Changing a minibinder against a DUF433 domain-containing protein

The target is a DUF433 domain-containing protein: MLASPIAIDIPLRQDPSGKIRVGGTRVLLELVIHAFQSGETAEGIVDSYPSLSLADVYAVLAYYLNHRAEIDTYVQQADAAVERIQQETEAAYPPKTLALRARLRALRNNSPRSTS

The starting binder is: SEEEDRKYFDAPIKEISLLFEYYQVDKDKILSAIEEAEKQAEKIKGKNPKLYKEVKEKLEELRKEVLQ

The predicted pose of the binder on its target:
Amino acid sequence: MLASPIAIDIPLRQDPSGKIRVGGTRVLLELVIHAFQSGETAEGIVDSYPSLSLADVYAVLAYYLNHRAEIDTYVQQADAAVERIQQETEAAYPPKTLALRARLRALRNNSPRSTS
Amino acid sequence: SEEEDRKYFDAPIKEISLLFEYYQVDKDKILSAIEEAEKQAEKIKGKNPKLYKEVKEKLEELRKEVLQ
């Protein structure tokens, strides 16, 4: 029996914009959840996001498995917010910026997080 | 117009930020995209120096975030 109760802080923090990040890093929660849902191990997630500690990844995944519906909703909302920003920026590009737009689009489409 | 020129850079700046944080594009490619946006901003320096300054400041803030 331990001398005092065990309390473990879950390494998630929400910034003023509402984005949730892991530990002391800038890594977004939804990126860790997407990687896990794609079949990556905690170790694989650290390989993908080397700023993360393995302990923080395991704590986040344990938290997720116990709060699945709540976290899934957050991730869906986060993904939808990105889609809205992209739709808004698409509509806002003036014709004279087509070369820059095309370059940024190519970077997105070839990124690790791109999904069709 | 000034509104069109402002939109000229607001969209790329937001998109570069998403590429860095959400899409996890390599840092070197992000820095290169920032450089391209800076080159485009030089084209308005003479005709809209206030907007040029704002754009340069936003791009420099983004560069600092990328570099830590």

All structures and binding outcomes here are computed predictions, not measurements.

What happens with L18V in the binder's first helix and E36W in its second? Predicted binding is about the same, so the starting design remains the current lead. The shorter valine keeps the target's I85 but loses V82. Tryptophan still lies against target L100 and trades glutamate's salt bridge with R103 for packing, perhaps a roughly even exchange.

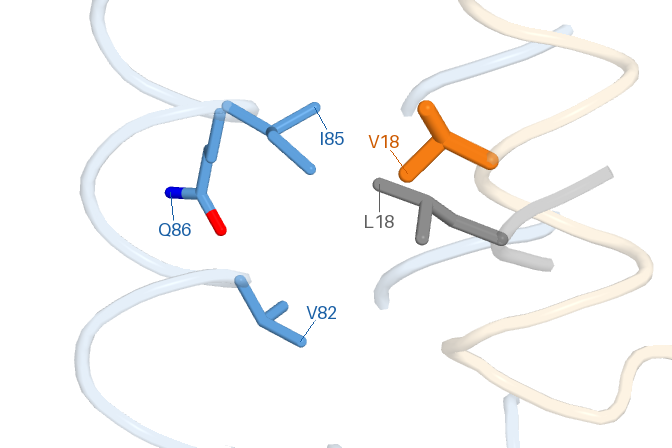
L18V is shown near target V82, I85 and Q86, with the old side chain gray, the new one orange and target residues blue. Throughout, dashed lines are the polar contacts of just the one model drawn; the text follows the consensus of the predictions, so the two can differ.

What about F20W in the first helix, with Q24F in the loop after it? This mutant far outperforms the start in silico and becomes the current lead. F20 had no steady contact, whereas W20 rests on the target's R26 and makes a backbone hydrogen bond with it. Position 24 shifts from target L31, Y49 and R113 to R26, V27, L28 and L31, a largely hydrophobic patch that plausibly suits a phenyl ring.

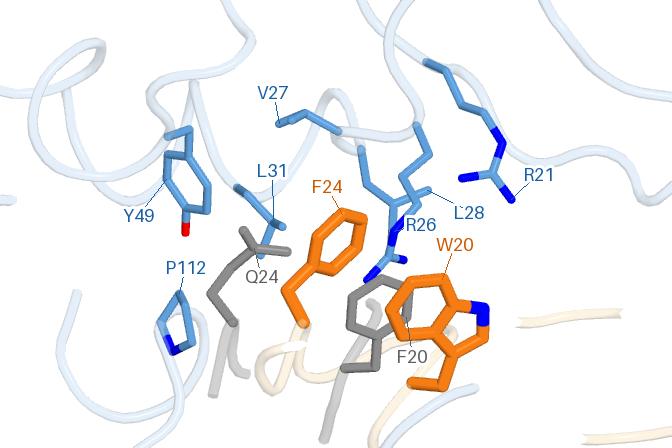
Q24F and F20W are shown with target R26, V27, L28, L31 and Y49.

How does W20F fare alongside F24R? The pair is expected to hurt binding. Phenylalanine still meets the target's R26, but the backbone hydrogen bond goes. Arginine leaves target R26, V27 and L28 and lies against L31, Y49 and R113, much as the original glutamine did.

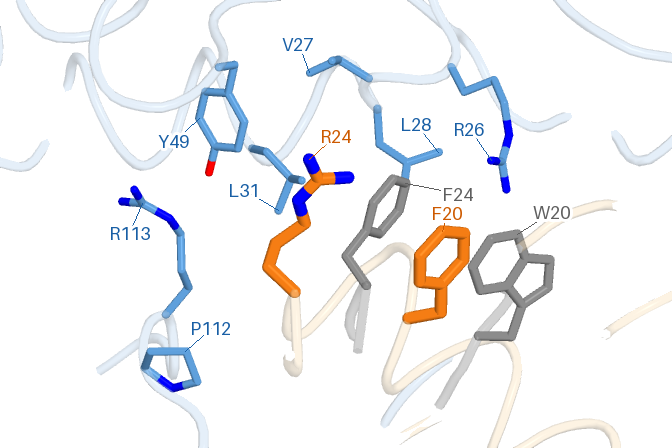
F24R and W20F appear beside target R26, L31, Y49 and R113.

And A11W in the first helix, combined with F24Q? Predicted binding diminishes sharply. Where alanine touched the target's A92 and Y93, tryptophan spreads across T89, E90, Y93, R101 and L104. Glutamine, meanwhile, gives up target R26, V27 and L28. Either the broader contact cannot repay that loss, or the bulky ring is itself a burden.

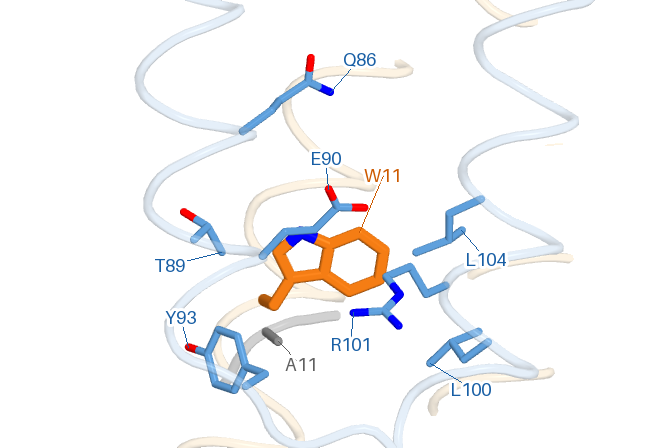
A11W is drawn among target T89, E90, Y93, R101 and L104.

What do K29D and Q40E, both in the second helix, do? They are predicted to boost binding, and both join the current lead. Aspartate touches the target's L107 as lysine did, and position 40 goes from no steady contact to grazing T97. These contacts explain little, though extra negative charge may suit this arginine-rich stretch of the target.

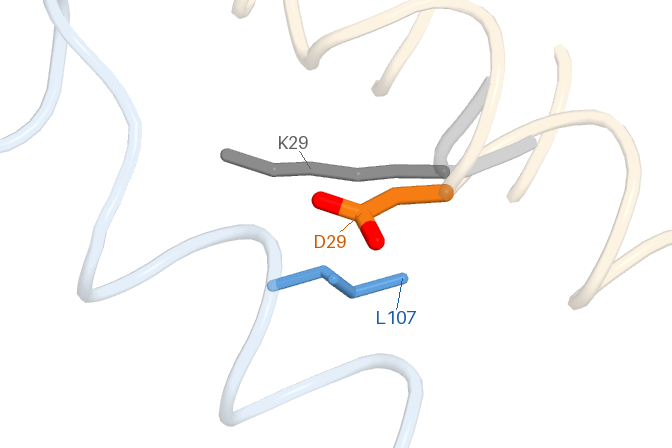
K29D is shown next to target L107.

How about W20V with E36K? This mutant underperforms badly in silico. In the current lead, W20 engages the target's R26, while E36 touches L100 and pairs with R103. The mutant cannot be placed reliably, so its contacts are unknown. Losing the large ring and bringing a positive charge toward R103 are both possible causes.

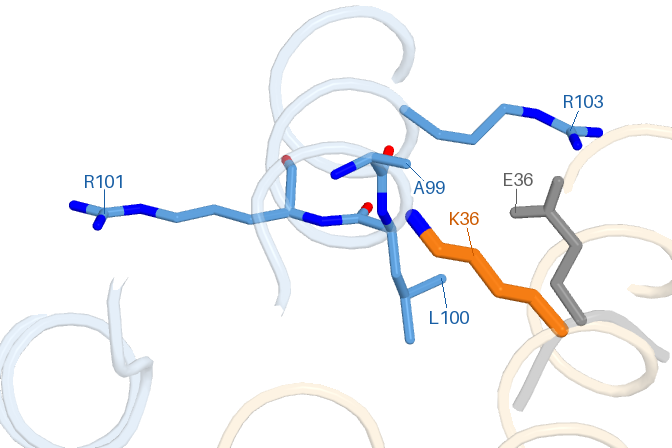
E36K is shown near target L100 and R103, with the mutant laid onto the earlier design's pose.

What if Y22E and Y23Q replace the tyrosines ending the first helix? They are expected to hurt greatly. Position 22 exchanges its hydrogen bond to the target's D79 for salt bridges with K19 and R113, but sits near the like-charged E30. Position 23 abandons target Q86, R108 and R113 for the patch around V27 and L28. The new polar contacts apparently cannot replace the tyrosines.

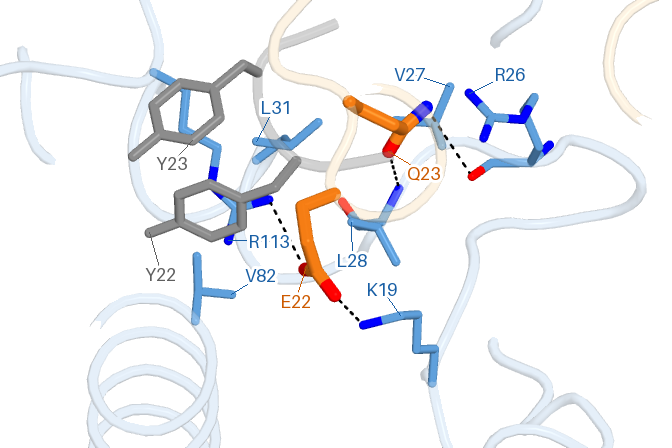
Y23Q and Y22E appear with target K19, R26, L28, V82 and R113.

Where do Y23N and F24I take the design? Predicted binding falls far below that of the current lead. The neighbors roughly swap partners: asparagine loses the hydrogen bond to the target's Q86 and turns to R21, L28 and L31, while isoleucine leaves the V27 and L31 patch for R108. This suggests that the aromatic pair helps set how the binder sits.

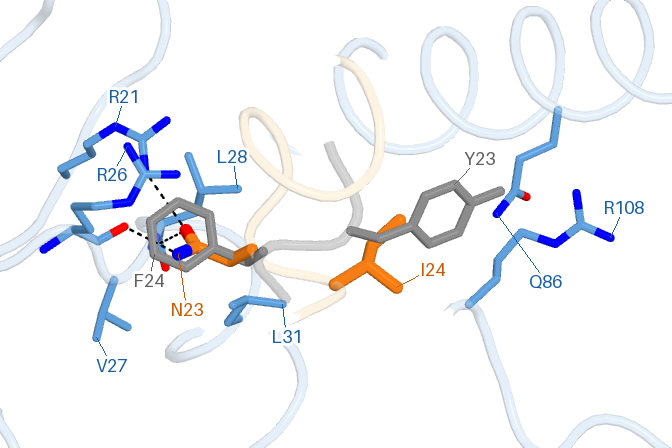
Y23N and F24I are shown with target R21, L28, L31, Q86 and R108, with the old binder laid onto the new pose.

What comes of removing a first-helix proline with P12L and adding one to the loop with F24P? The combination is predicted to diminish binding steeply. Leucine keeps the target's L100 but loses Y93. P24 retains target L31 and Y49 but exchanges R26 and V27 for S111 and P112, and its rigid backbone may also reshape the loop.

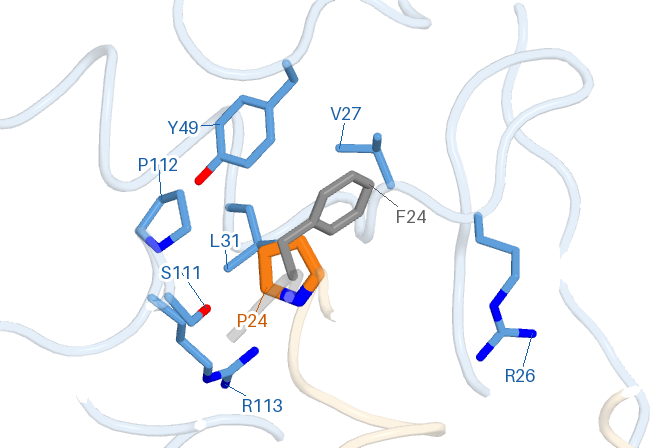
F24P is drawn with target R26, V27, L31, Y49, S111 and P112.

How do Y8T and W20L, toward opposite ends of the first helix, perform? They underperform by a wide margin in silico. Threonine touches the target's L98 in place of P94 and T97. Leucine only brushes target R26 and lacks the backbone hydrogen bond. Each change removes a broad aromatic surface, so either could be responsible.

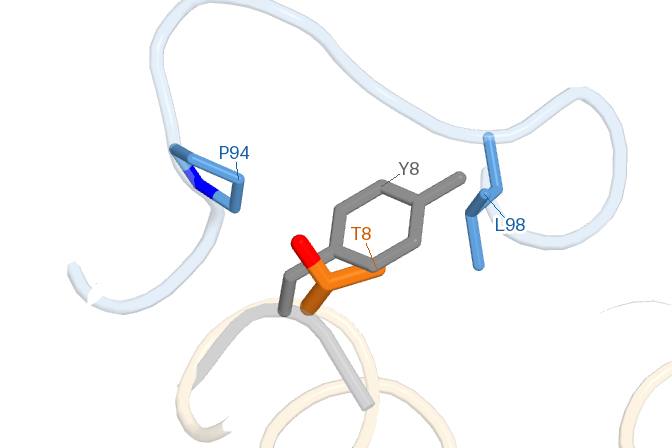
Y8T is shown near target P94 and L98, with the old binder laid onto the new pose.

What about adding positive charge through L18K and F24R? That is expected to hurt severely. Lysine preserves leucine's contacts with the target's V82 and I85 but approaches K19, inviting repulsion. Arginine keeps target L31 and meets R113 while losing R26, V27 and Y49. The binder's W20 also lets go of R26.

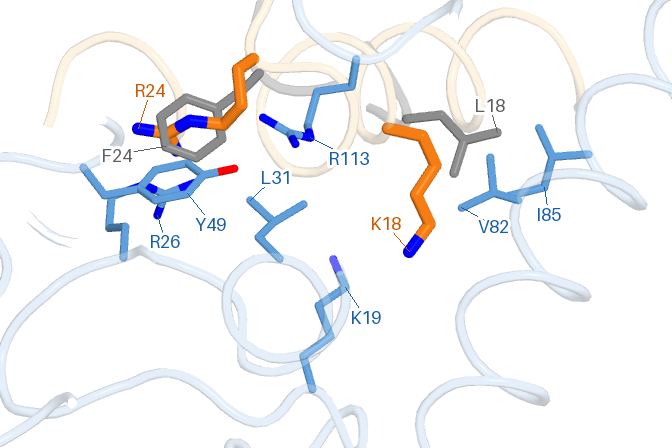
F24R and L18K appear beside target K19, L31, V82, I85 and R113.

What is the effect of E21Y with Y22T, late in the first helix? Binding is predicted to diminish greatly. The uncharged Y21 forfeits the salt bridge to the target's R21 and makes only glancing contacts. Threonine stays against target V82 and R113 but lacks the hydrogen bond to D79, probably for want of reach.

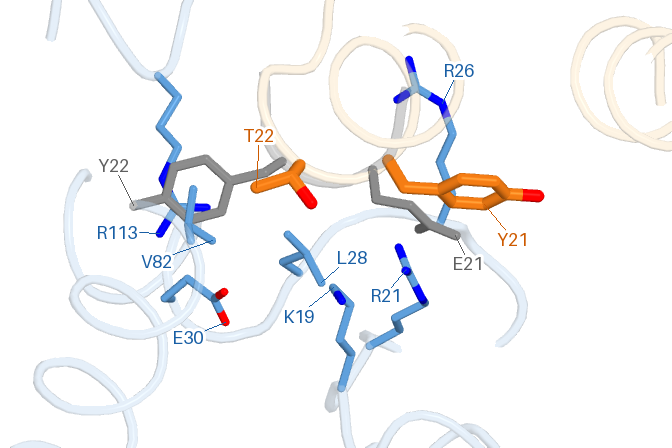
Y22T and E21Y are shown with target R21, R26, L28, V82 and R113.

Suppose the changes are E21D and F24G? The mutant heavily underperforms in silico. Aspartate keeps the salt bridge to the target's R21 and adds K19 and R26. Glycine, with no side chain, vacates the patch that F24 covered and merely skims target P112. That lost packing seems the likelier cause, although neither change is tested alone.

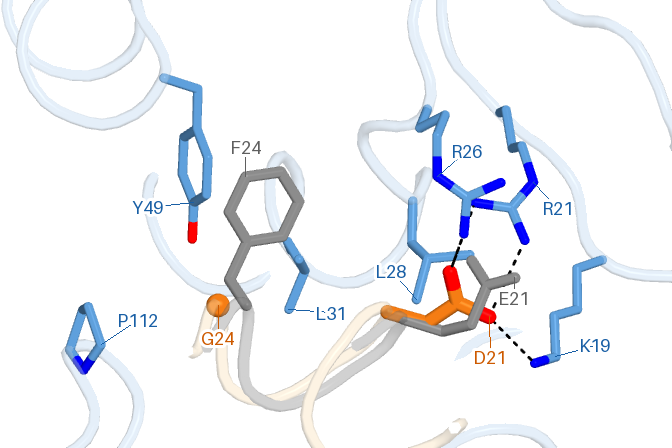
E21D and F24G are drawn with target K19, R21, R26, L31 and P112.

How about A33V in the second helix and K56M in the third? Together they are expected to help, and both are carried into the current lead. Alanine scarcely reached the target's R103, L104 and L107, while valine settles against L100, R103 and L104. Position 56 has no steady target contact before or after, so better hydrophobic filling at 33 is a plausible but unproven explanation.

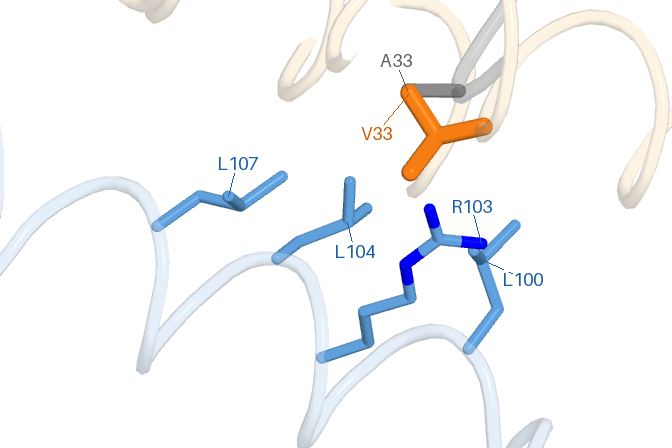
A33V is shown among target L100, R103, L104 and L107.

What happens when V33W and A37V add bulk to the second helix? They are predicted to diminish binding drastically. V33 lay against the target's L100, R103 and L104, and A37 lightly touched L100. No dependable pose emerges for the mutant, so crowding between the helices is only a guess.

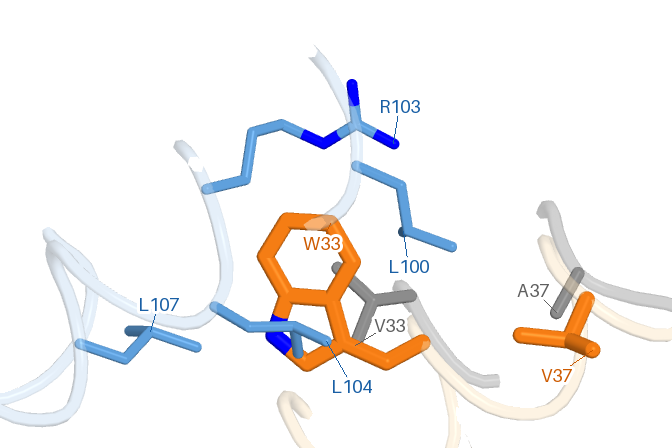
V33W and A37V appear with target L100, R103, L104 and L107.

How does W20Q do with F24Y? It underperforms the current lead by a long way in silico. Glutamine keeps the backbone hydrogen bond to the target's R26 but loses the packing there. Tyrosine holds target V27 and Y49 yet moves off R26, L28 and L31 toward S111 and P112, perhaps to accommodate its hydroxyl.

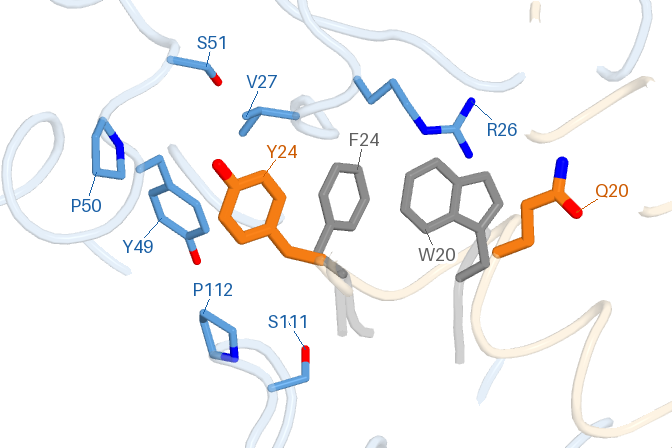
F24Y and W20Q are shown with target R26, V27, Y49, S111 and P112.

And P12L together with W20F? These changes are expected to hurt substantially. Phenylalanine retains both the packing and the backbone hydrogen bond at the target's R26, while position 12 switches from target Y93 to L100. Nearby binder residues change partners too, hinting that proline helps position this part of the helix, though the smaller ring at 20 may also matter.

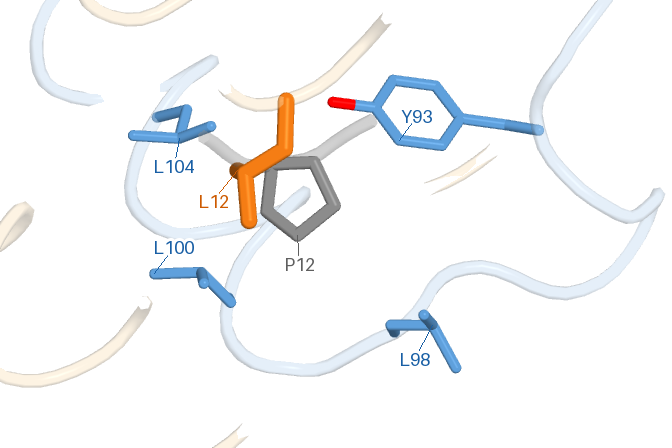
P12L is drawn near target Y93, L98, L100 and L104.

What about E21M, paired with V25N in the loop? Predicted binding diminishes markedly. Methionine cannot form the salt bridge with the target's R21 and only grazes R26 and L28. Asparagine keeps valine's contact with target L107, adds a hydrogen bond to its backbone and reaches S111, which makes the lost charge at binder position 21 the more obvious suspect.

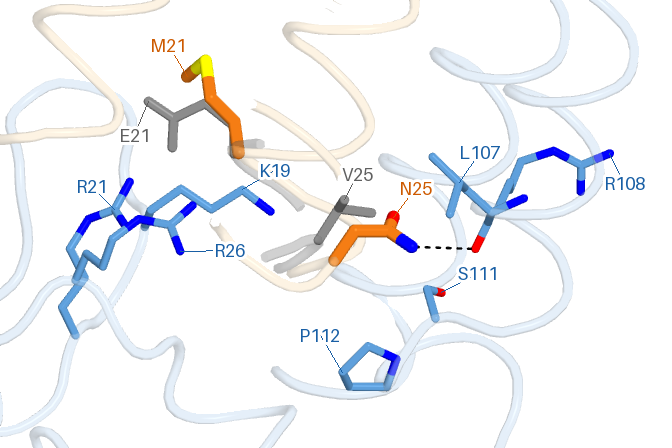
V25N and E21M appear beside target R21, R26, L107 and S111.

The best design overall carries F20W, Q24F, K29D, A33V, Q40E and K56M, and far outperforms the start in silico: SEEEDRKYFDAPIKEISLLWEYYFVDKDDILSVIEEAEKEAEKIKGKNPKLYKEVMEKLEELRKEVLQ

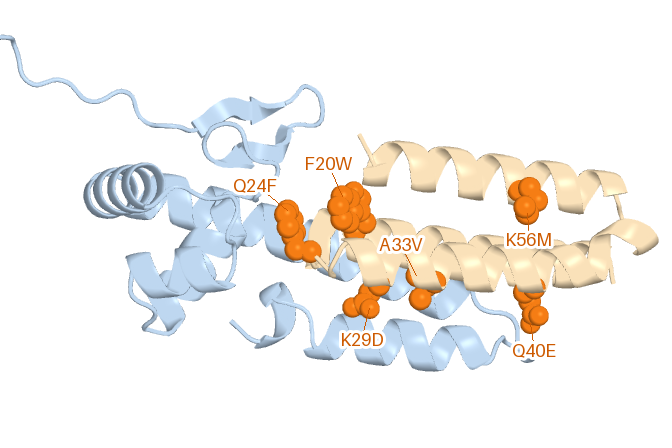
The whole final complex has the target in pale blue, the binder in pale orange and the side chains that differ from the start as orange spheres.

So what does this target want? Since the changes come in pairs, single-position lessons are inferences, but the predictions favor an aromatic cluster where the binder's first helix meets its loop. That means tryptophan at 20 against the target's R26, and phenylalanine at 24 over R26, V27, L28, L31 and Y49. Between them, the predictions favor an acidic residue at binder position 21 to pair with target R21, and tyrosines at 22 and 23 near target V82, Q86 and R113.

Elsewhere, they favor keeping the binder's Y8 by target T97 and its P12 by target Y93. On the second helix, they prefer a modest hydrophobic side chain at 33, facing target L100 and L104, and acidic residues at 29 and 40. The binder's E36 salt bridge to target R103 looks negotiable, since a mutant with tryptophan there holds level.

The predictions argue against shrinking the aromatic cluster, replacing F24 even with tyrosine, neutralizing position 21, enlarging 33 and 37 together, or putting lysine at 18 or 36 near the target's positive charges. New polar contacts are no guarantee either: several mutants gain salt bridges or hydrogen bonds while giving up aromatic packing, and their predicted binding is much weaker.